Side-chain changes in a minibinder against a Rid family hydrolase

A phenylalanine at the start of a β-strand marked the binding site on the target, a Rid family hydrolase from Burkholderiales. A 74-residue minibinder was mutated against this strand and the neighbouring helix. All structures and binding changes below were computed predictions, not observations.

Target sequence: GGGRACCSSPARSASAPTGPCPETVEEQIDLAFQRLGAILQAAGLGFEDLVELVSYHVDVDKQLAAFREIKDRYIRADAPAWTILGVAALARPTLFVEIKAVAATRAA

Starting binder: MSMLLEIRIRTNSDPDAPWPVEVSLPRFRVVDDDGREVEYLSEELAVGEDDDEPIERARELVRRMREALEELDQ

Backbone model:
Amino acid sequence: GGGRACCSSPARSASAPTGPCPETVEEQIDLAFQRLGAILQAAGLGFEDLVELVSYHVDVDKQLAAFREIKDRYIRADAPAWTILGVAALARPTLFVEIKAVAATRAA
Amino acid sequence: MSMLLEIRIRTNSDPDAPWPVEVSLPRFRVVDDDGREVEYLSEELAVGEDDDEPIERARELVRRMREALEELDQ
């Protein structure tokens, strides 16, 4: 097929240098939150420690509902202030979502 | 004072990209009680070849920052 979806790629062998192959915008967003969670955990923090969340989206109208639904799976309690922006482009032409998150350490 | 951990994550729609999700290295800012930044620490590596590299760098940066803050308390 002419599509660029990872599922149509022949590079899925065990020796291939490819990383995860998200098939949809939803899967890519979920992976982004998994990575966010892993970094928070490495810092001894959790999603409950977030104080700011900003997301930048190319074609935001196509992904907003999915983004909100996935975000709510990870950020369940007193959610941080969330600013969501539609943008014409991100730093490279293949990027379509960027998330900036700020967490505060827990004071004694 | 408190530390703010800043994390940036980008998703990549190019199926030929080597990393479908790119993580910039976390940055730490130390802020005073008024929220003003008084110190800033970051790592220079933005994206590694393995999914775990940014996570391991974040862990190390957190360790270094905590040690520095404890020394300031002495």

The binder's first strand paired with the target's strand from Phe96 to Ala103, while its second strand and helix met the target's helix. Each variant was built on and compared with the template, the best design up to that point. Mutated residues always belonged to the binder.

What isoleucine in place of Leu4 and serine in place of Arg8 did was leave predicted binding about the same, and the template was retained. These first-strand residues had rested on the target's Val102 and Ala104, and on its Lys100, respectively. The variant could not be placed reliably, so its contacts were unknown.

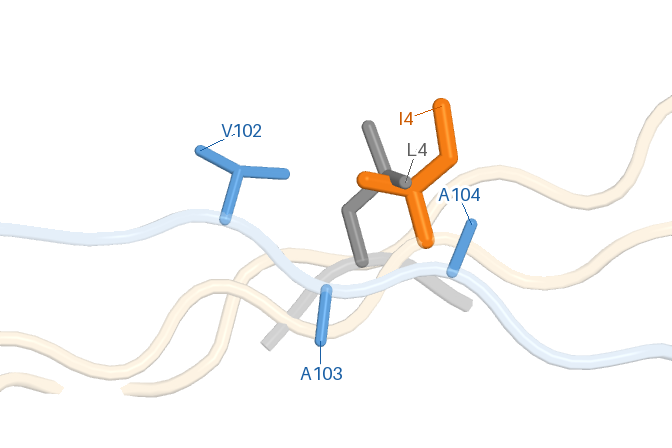
Isoleucine in place of Leu4 near target Val102, Ala103 and Ala104, with the old side chain gray, the new one orange and target residues blue. Here and below, any dashes link polar atoms that lie close in one sampled model; only those that persist from model to model count as bonds in the text.

When the binder carried isoleucine in place of both Thr11 and Val21, and leucine in place of Ile55, it was predicted to bind more strongly, and it became the template. Ile11 gave up threonine's hydrogen bond to the target's Val97 backbone, but kept the strand pairing and added contacts with target Ile29 and Ala32. Ile21, on the second strand, also reached Ala32. The binder shifted, losing the contact between position 55 and target Ala38 and the salt bridge from its Asp51 to target Arg35. Fuller nonpolar packing around Ala32 plausibly outweighed these losses.

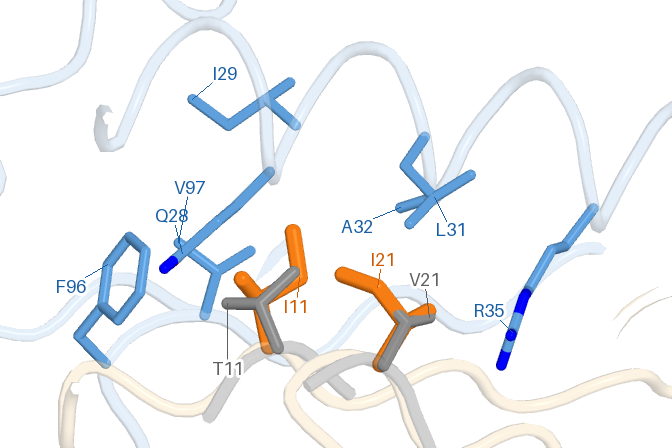
Isoleucine in place of Thr11 and Val21, near target Ile29, Leu31, Ala32 and Val97.

In silico, isoleucine in place of Arg10, with tyrosine in place of both Ser13 and Leu72, lowered affinity. Arg10 had formed a salt bridge with target Glu98, and the loop residue Ser13 had hydrogen-bonded to target Thr94; helical Leu72 had no stable contact. Losing the polar interactions may have mattered, but the variant's position was uncertain.

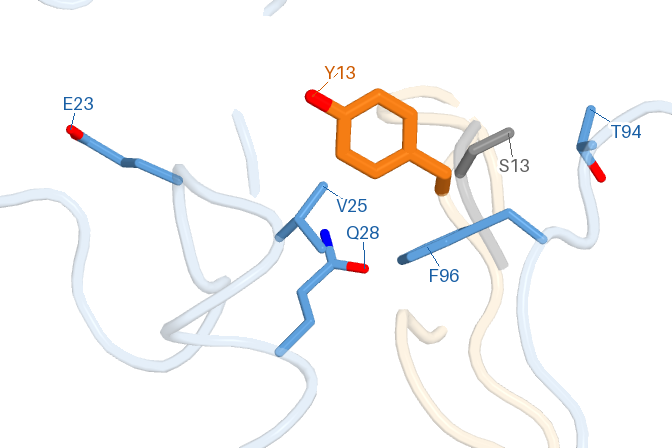
Tyrosine in place of Ser13, near target Gln28, Thr94 and Phe96.

For methionine in place of Leu4 and aspartate in place of Ile11, the direction of predicted binding was sharply downward. No dependable pose emerged. Burying a carboxylate against the target's Ile29, Ala32 and Val97 would be costly, although methionine's share could not be separated.

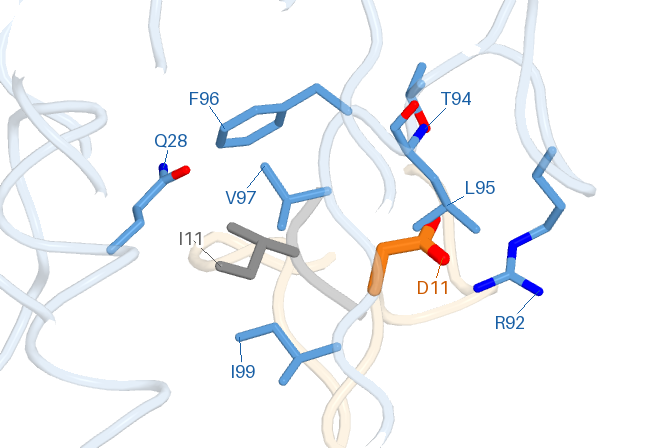
Aspartate in place of Ile11, laid onto the template's pose near target Gln28, Phe96 and Val97.

What leucine in place of both Ile9 and Glu22, with lysine in place of Arg64, did was greatly reduce predicted binding. Ile9 had lain against target Ala32 and Leu36, Glu22 had paired with target Arg92, and Arg64 had no lasting contact. Leucine cannot form that salt bridge and favors strands less than isoleucine, but without a reliable pose these explanations remained tentative.

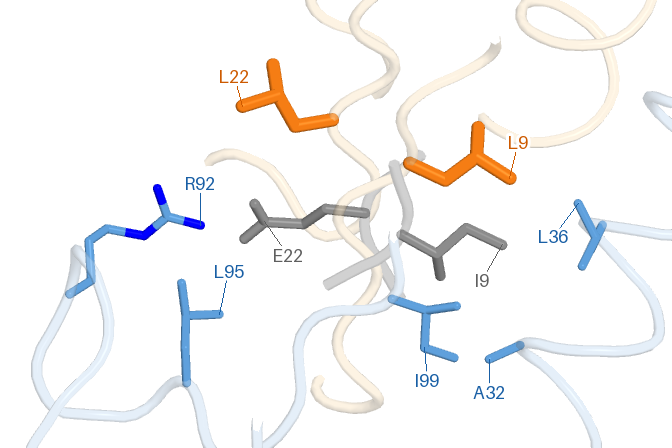
Leucine in place of Ile9 and Glu22, laid onto the template's pose near target Ala32, Leu36 and Arg92.

Given glycine in place of Arg8, aspartate in place of Val23 and asparagine in place of Arg29, the binder was expected to bind less strongly. Of these strand residues, only Val23 had made substantial contact, with target Arg35. The new arrangement was unresolved, though glycine and aspartate both tend to destabilize strands.

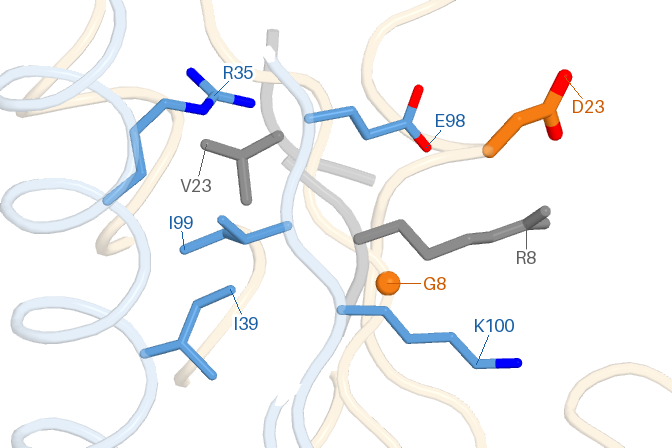
Glycine in place of Arg8 and aspartate in place of Val23, near target Arg35, Ile39 and Glu98.

In the calculation, glutamate in place of both Asp14 and Asp73, with glutamine in place of Pro20, lowered affinity. Only the loop residue Asp14 had consistently touched the target, at Thr94. The variant's placement was doubtful, and the contacts offered no clear explanation.

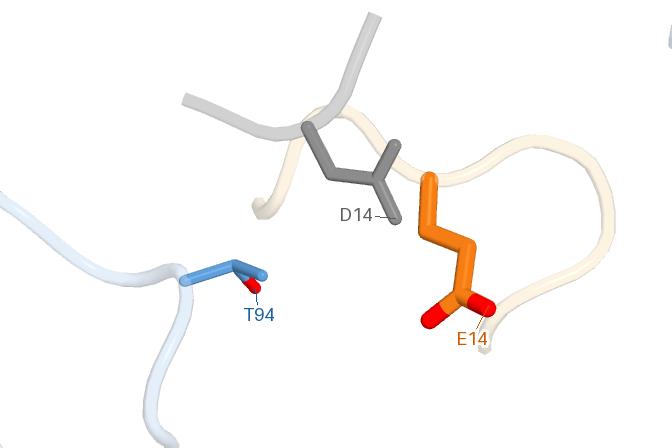
Glutamate in place of Asp14, laid onto the template's pose beside target Thr94.

With alanine in place of Ser13 and glutamate in place of Arg64, predicted binding moved downward. Ala13 kept its backbone bond to target Thr94 and its contact with target Phe96, but lacked serine's side-chain hydrogen bond. Position 64 stayed off the interface, although its charge was reversed. Neither mutation could be singled out.

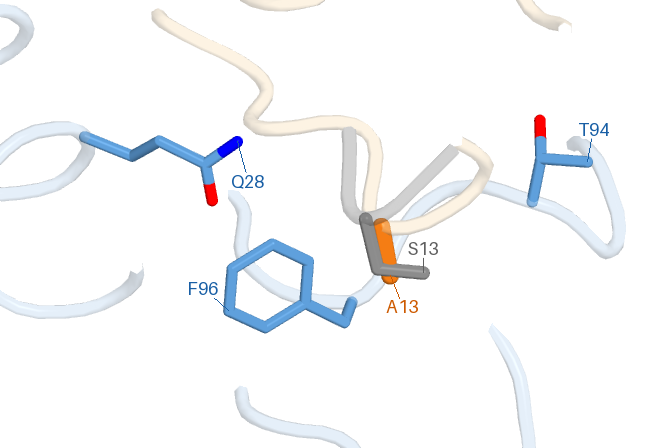
Alanine in place of Ser13, near target Gln28, Thr94 and Phe96.

The effect of aspartate in place of Asn12 and valine in place of Leu25 was to boost predicted binding, and this variant became the template. Asp12, ending the first strand, kept its contacts with target Thr94 and Leu95 and gained a salt bridge with target Arg92. Its backbone also hydrogen-bonded to target Gln28. The loop residue Val25 only grazed target Ile39, making the new charge pair the likelier contributor.

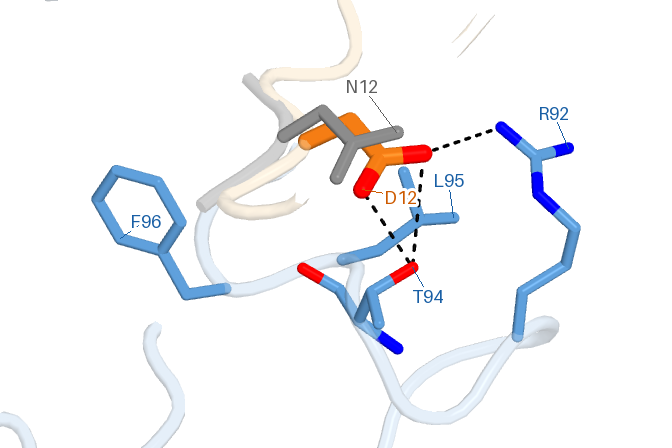
Aspartate in place of Asn12, near target Arg92, Thr94 and Leu95.

Once the binder had valine in place of Leu4, alanine in place of Phe28 and tyrosine in place of Leu69, it was predicted to bind far more strongly, and all three were carried forward. Val4 touched target Val102 more lightly than leucine had, and position 28 remained off the interface. Tyr69 met target Thr105, whereas leucine had met Ile39. The binder's helix gained contacts from Arg59 to target Ala38 and Ile39, and from Val62 to Ile39. Better seating of the helix may have helped, but no single mutation could be credited.

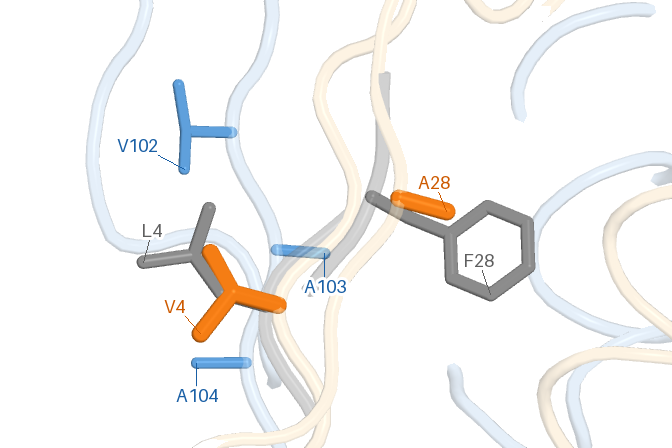
Valine in place of Leu4 and alanine in place of Phe28, with target Val102, Ala103 and Ala104.

In silico, glutamate in place of both Ser13 and Leu41 left affinity essentially unaltered, and the template stood. Glu13 retained the backbone bond to target Thr94 and the contact with target Phe96, while position 41 made no steady contact. Serine's side-chain hydrogen bond and the bond from binder Asp12 to target Gln28 both disappeared, suggesting that neither was essential.

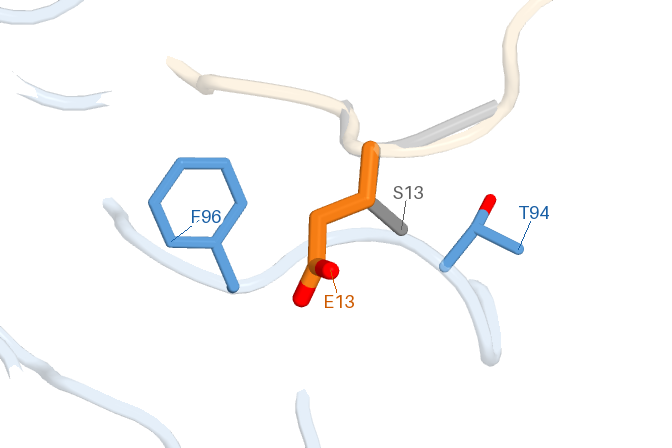
Glutamate in place of Ser13 near target Thr94 and Phe96, with the template laid onto the new pose.

For alanine in place of Val4 and methionine in place of Arg63, the predicted direction was downward. Ala4 no longer reached target Val102, and position 63 still only brushed target Ala42. The binder's Arg59, Val62 and Arg66 each lost a contact with the target's helix, so looser seating was a possible cause.

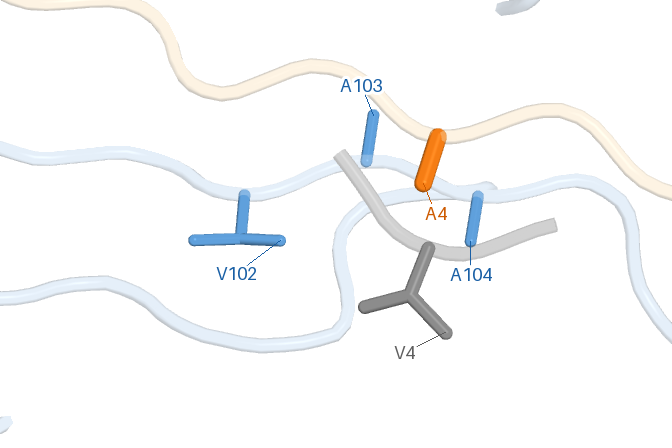
Alanine in place of Val4, near target Val102, Ala103 and Ala104.

What threonine in place of Arg8, alanine in place of Val23 and serine in place of Asp51 did was cut predicted binding severely. Thr8 still met target Glu98, and position 51 remained out of contact. Ala23, however, lost target Arg35 and scarcely reached target Ile39, which the binder's Val62 also left. Alanine was probably too small to cover this patch.

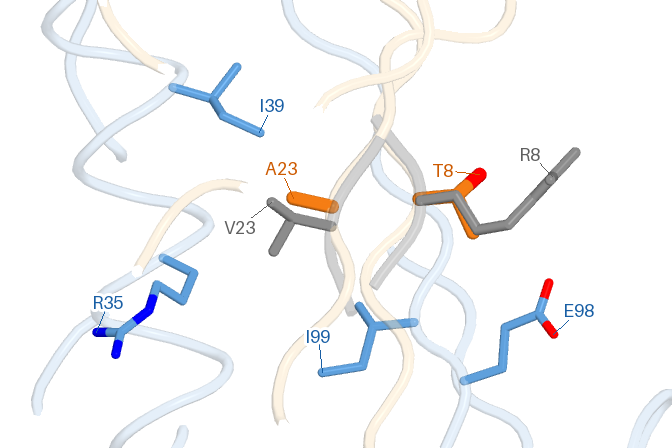
Threonine in place of Arg8 and alanine in place of Val23, near target Arg35, Ile39 and Glu98.

With serine in place of Asp16, leucine in place of Arg59 and alanine in place of Val62, the binder was expected to bind about as strongly, and the template was kept. Ser16 made only a glancing contact. On the helix, Leu59 lost target Ala42 and Ala62 lost target Ile39, but each still covered the residue the other had left, which may explain the tolerance.

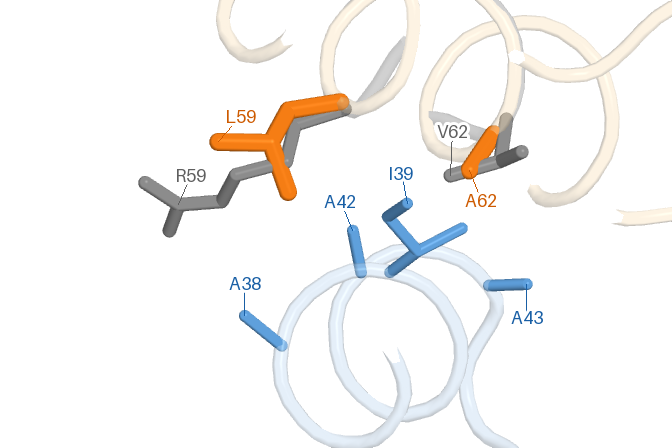
Leucine in place of Arg59 and alanine in place of Val62 near target Ala38, Ile39, Ala42 and Ala43, with the template laid onto the new pose.

In the calculation, glutamine in place of Ile11, lysine in place of Glu22 and glycine in place of Ala58 lowered affinity greatly. The binder shifted, and Gln11 lost its nonpolar site and backbone pairing, lying instead against target Arg92 and Leu95. Lys22 could not pair with the like-charged Arg92, Gly58 hardly reached target Ile39, and the bridge from binder Arg10 to target Glu98 broke. As with aspartate, a polar residue seemed ill suited to position 11.

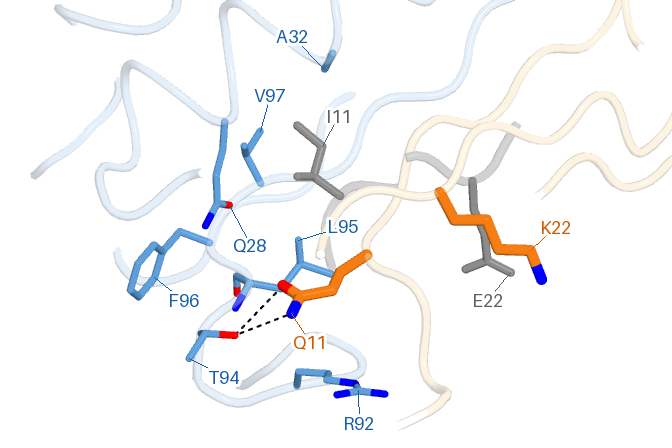
Glutamine in place of Ile11 and lysine in place of Glu22, near target Ala32, Arg92, Leu95 and Val97.

For phenylalanine in place of Ile7, valine in place of Pro15 and aspartate in place of Tyr69, predicted binding turned steeply downward. Phe7 kept isoleucine's contacts with target Leu36, Ile39 and Leu40 and added packing on Ala101, but the binder's Ile9 lost target Ala32, possibly through crowding by the ring. Val15 gained target Gln28, while Asp69 lost target Thr105. More contact at positions 7 and 15 thus did not ensure a better design.

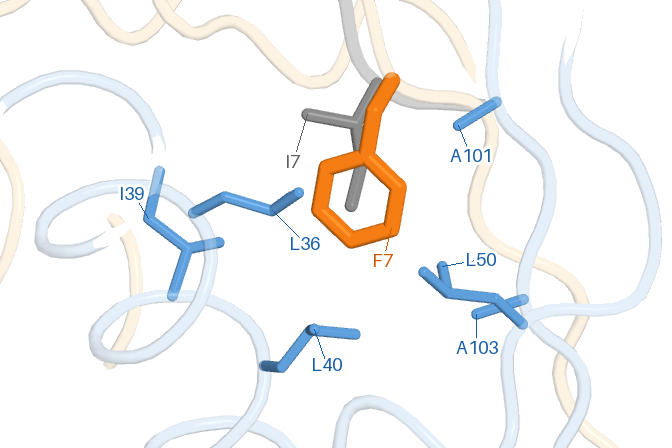
Phenylalanine in place of Ile7, near target Leu36, Ile39, Leu40 and Ala101.

The best design carried Val4, Ile11, Asp12, Ile21, Val25, Ala28, Leu55 and Tyr69. It was predicted to bind far more strongly than the starting binder, and its interface was modelled with confidence.

Final binder: MSMVLEIRIRIDSDPDAPWPIEVSVPRARVVDDDGREVEYLSEELAVGEDDDEPLERARELVRRMREAYEELDQ

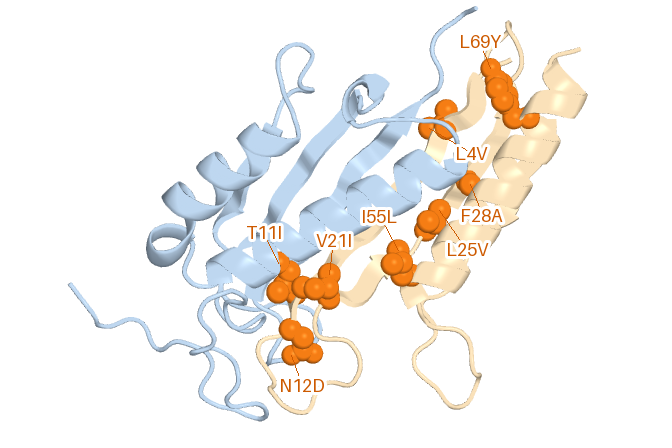
The final complex, with the target pale blue, the binder pale orange and side chains differing from the start as orange spheres.

Although mutations were tested only in groups, the predictions favored a paired first strand with isoleucines at binder positions 7, 9 and 11, facing the target's nonpolar surface from Ile29 to Leu40. They favored branched nonpolar residues at 21 and 23 against the target's helix, acidic residues at 12 and 22 for target Arg92, and arginine at 10 for target Glu98. Valine at 4 and tyrosine at 69 accompanied the largest gain, while positions 13, 59 and 62 tolerated some change. The changes to avoid, on these predictions, were polar residues at 11, an aromatic ring at 7, a smaller or charged residue at 23, and loss of the negative charge at 22.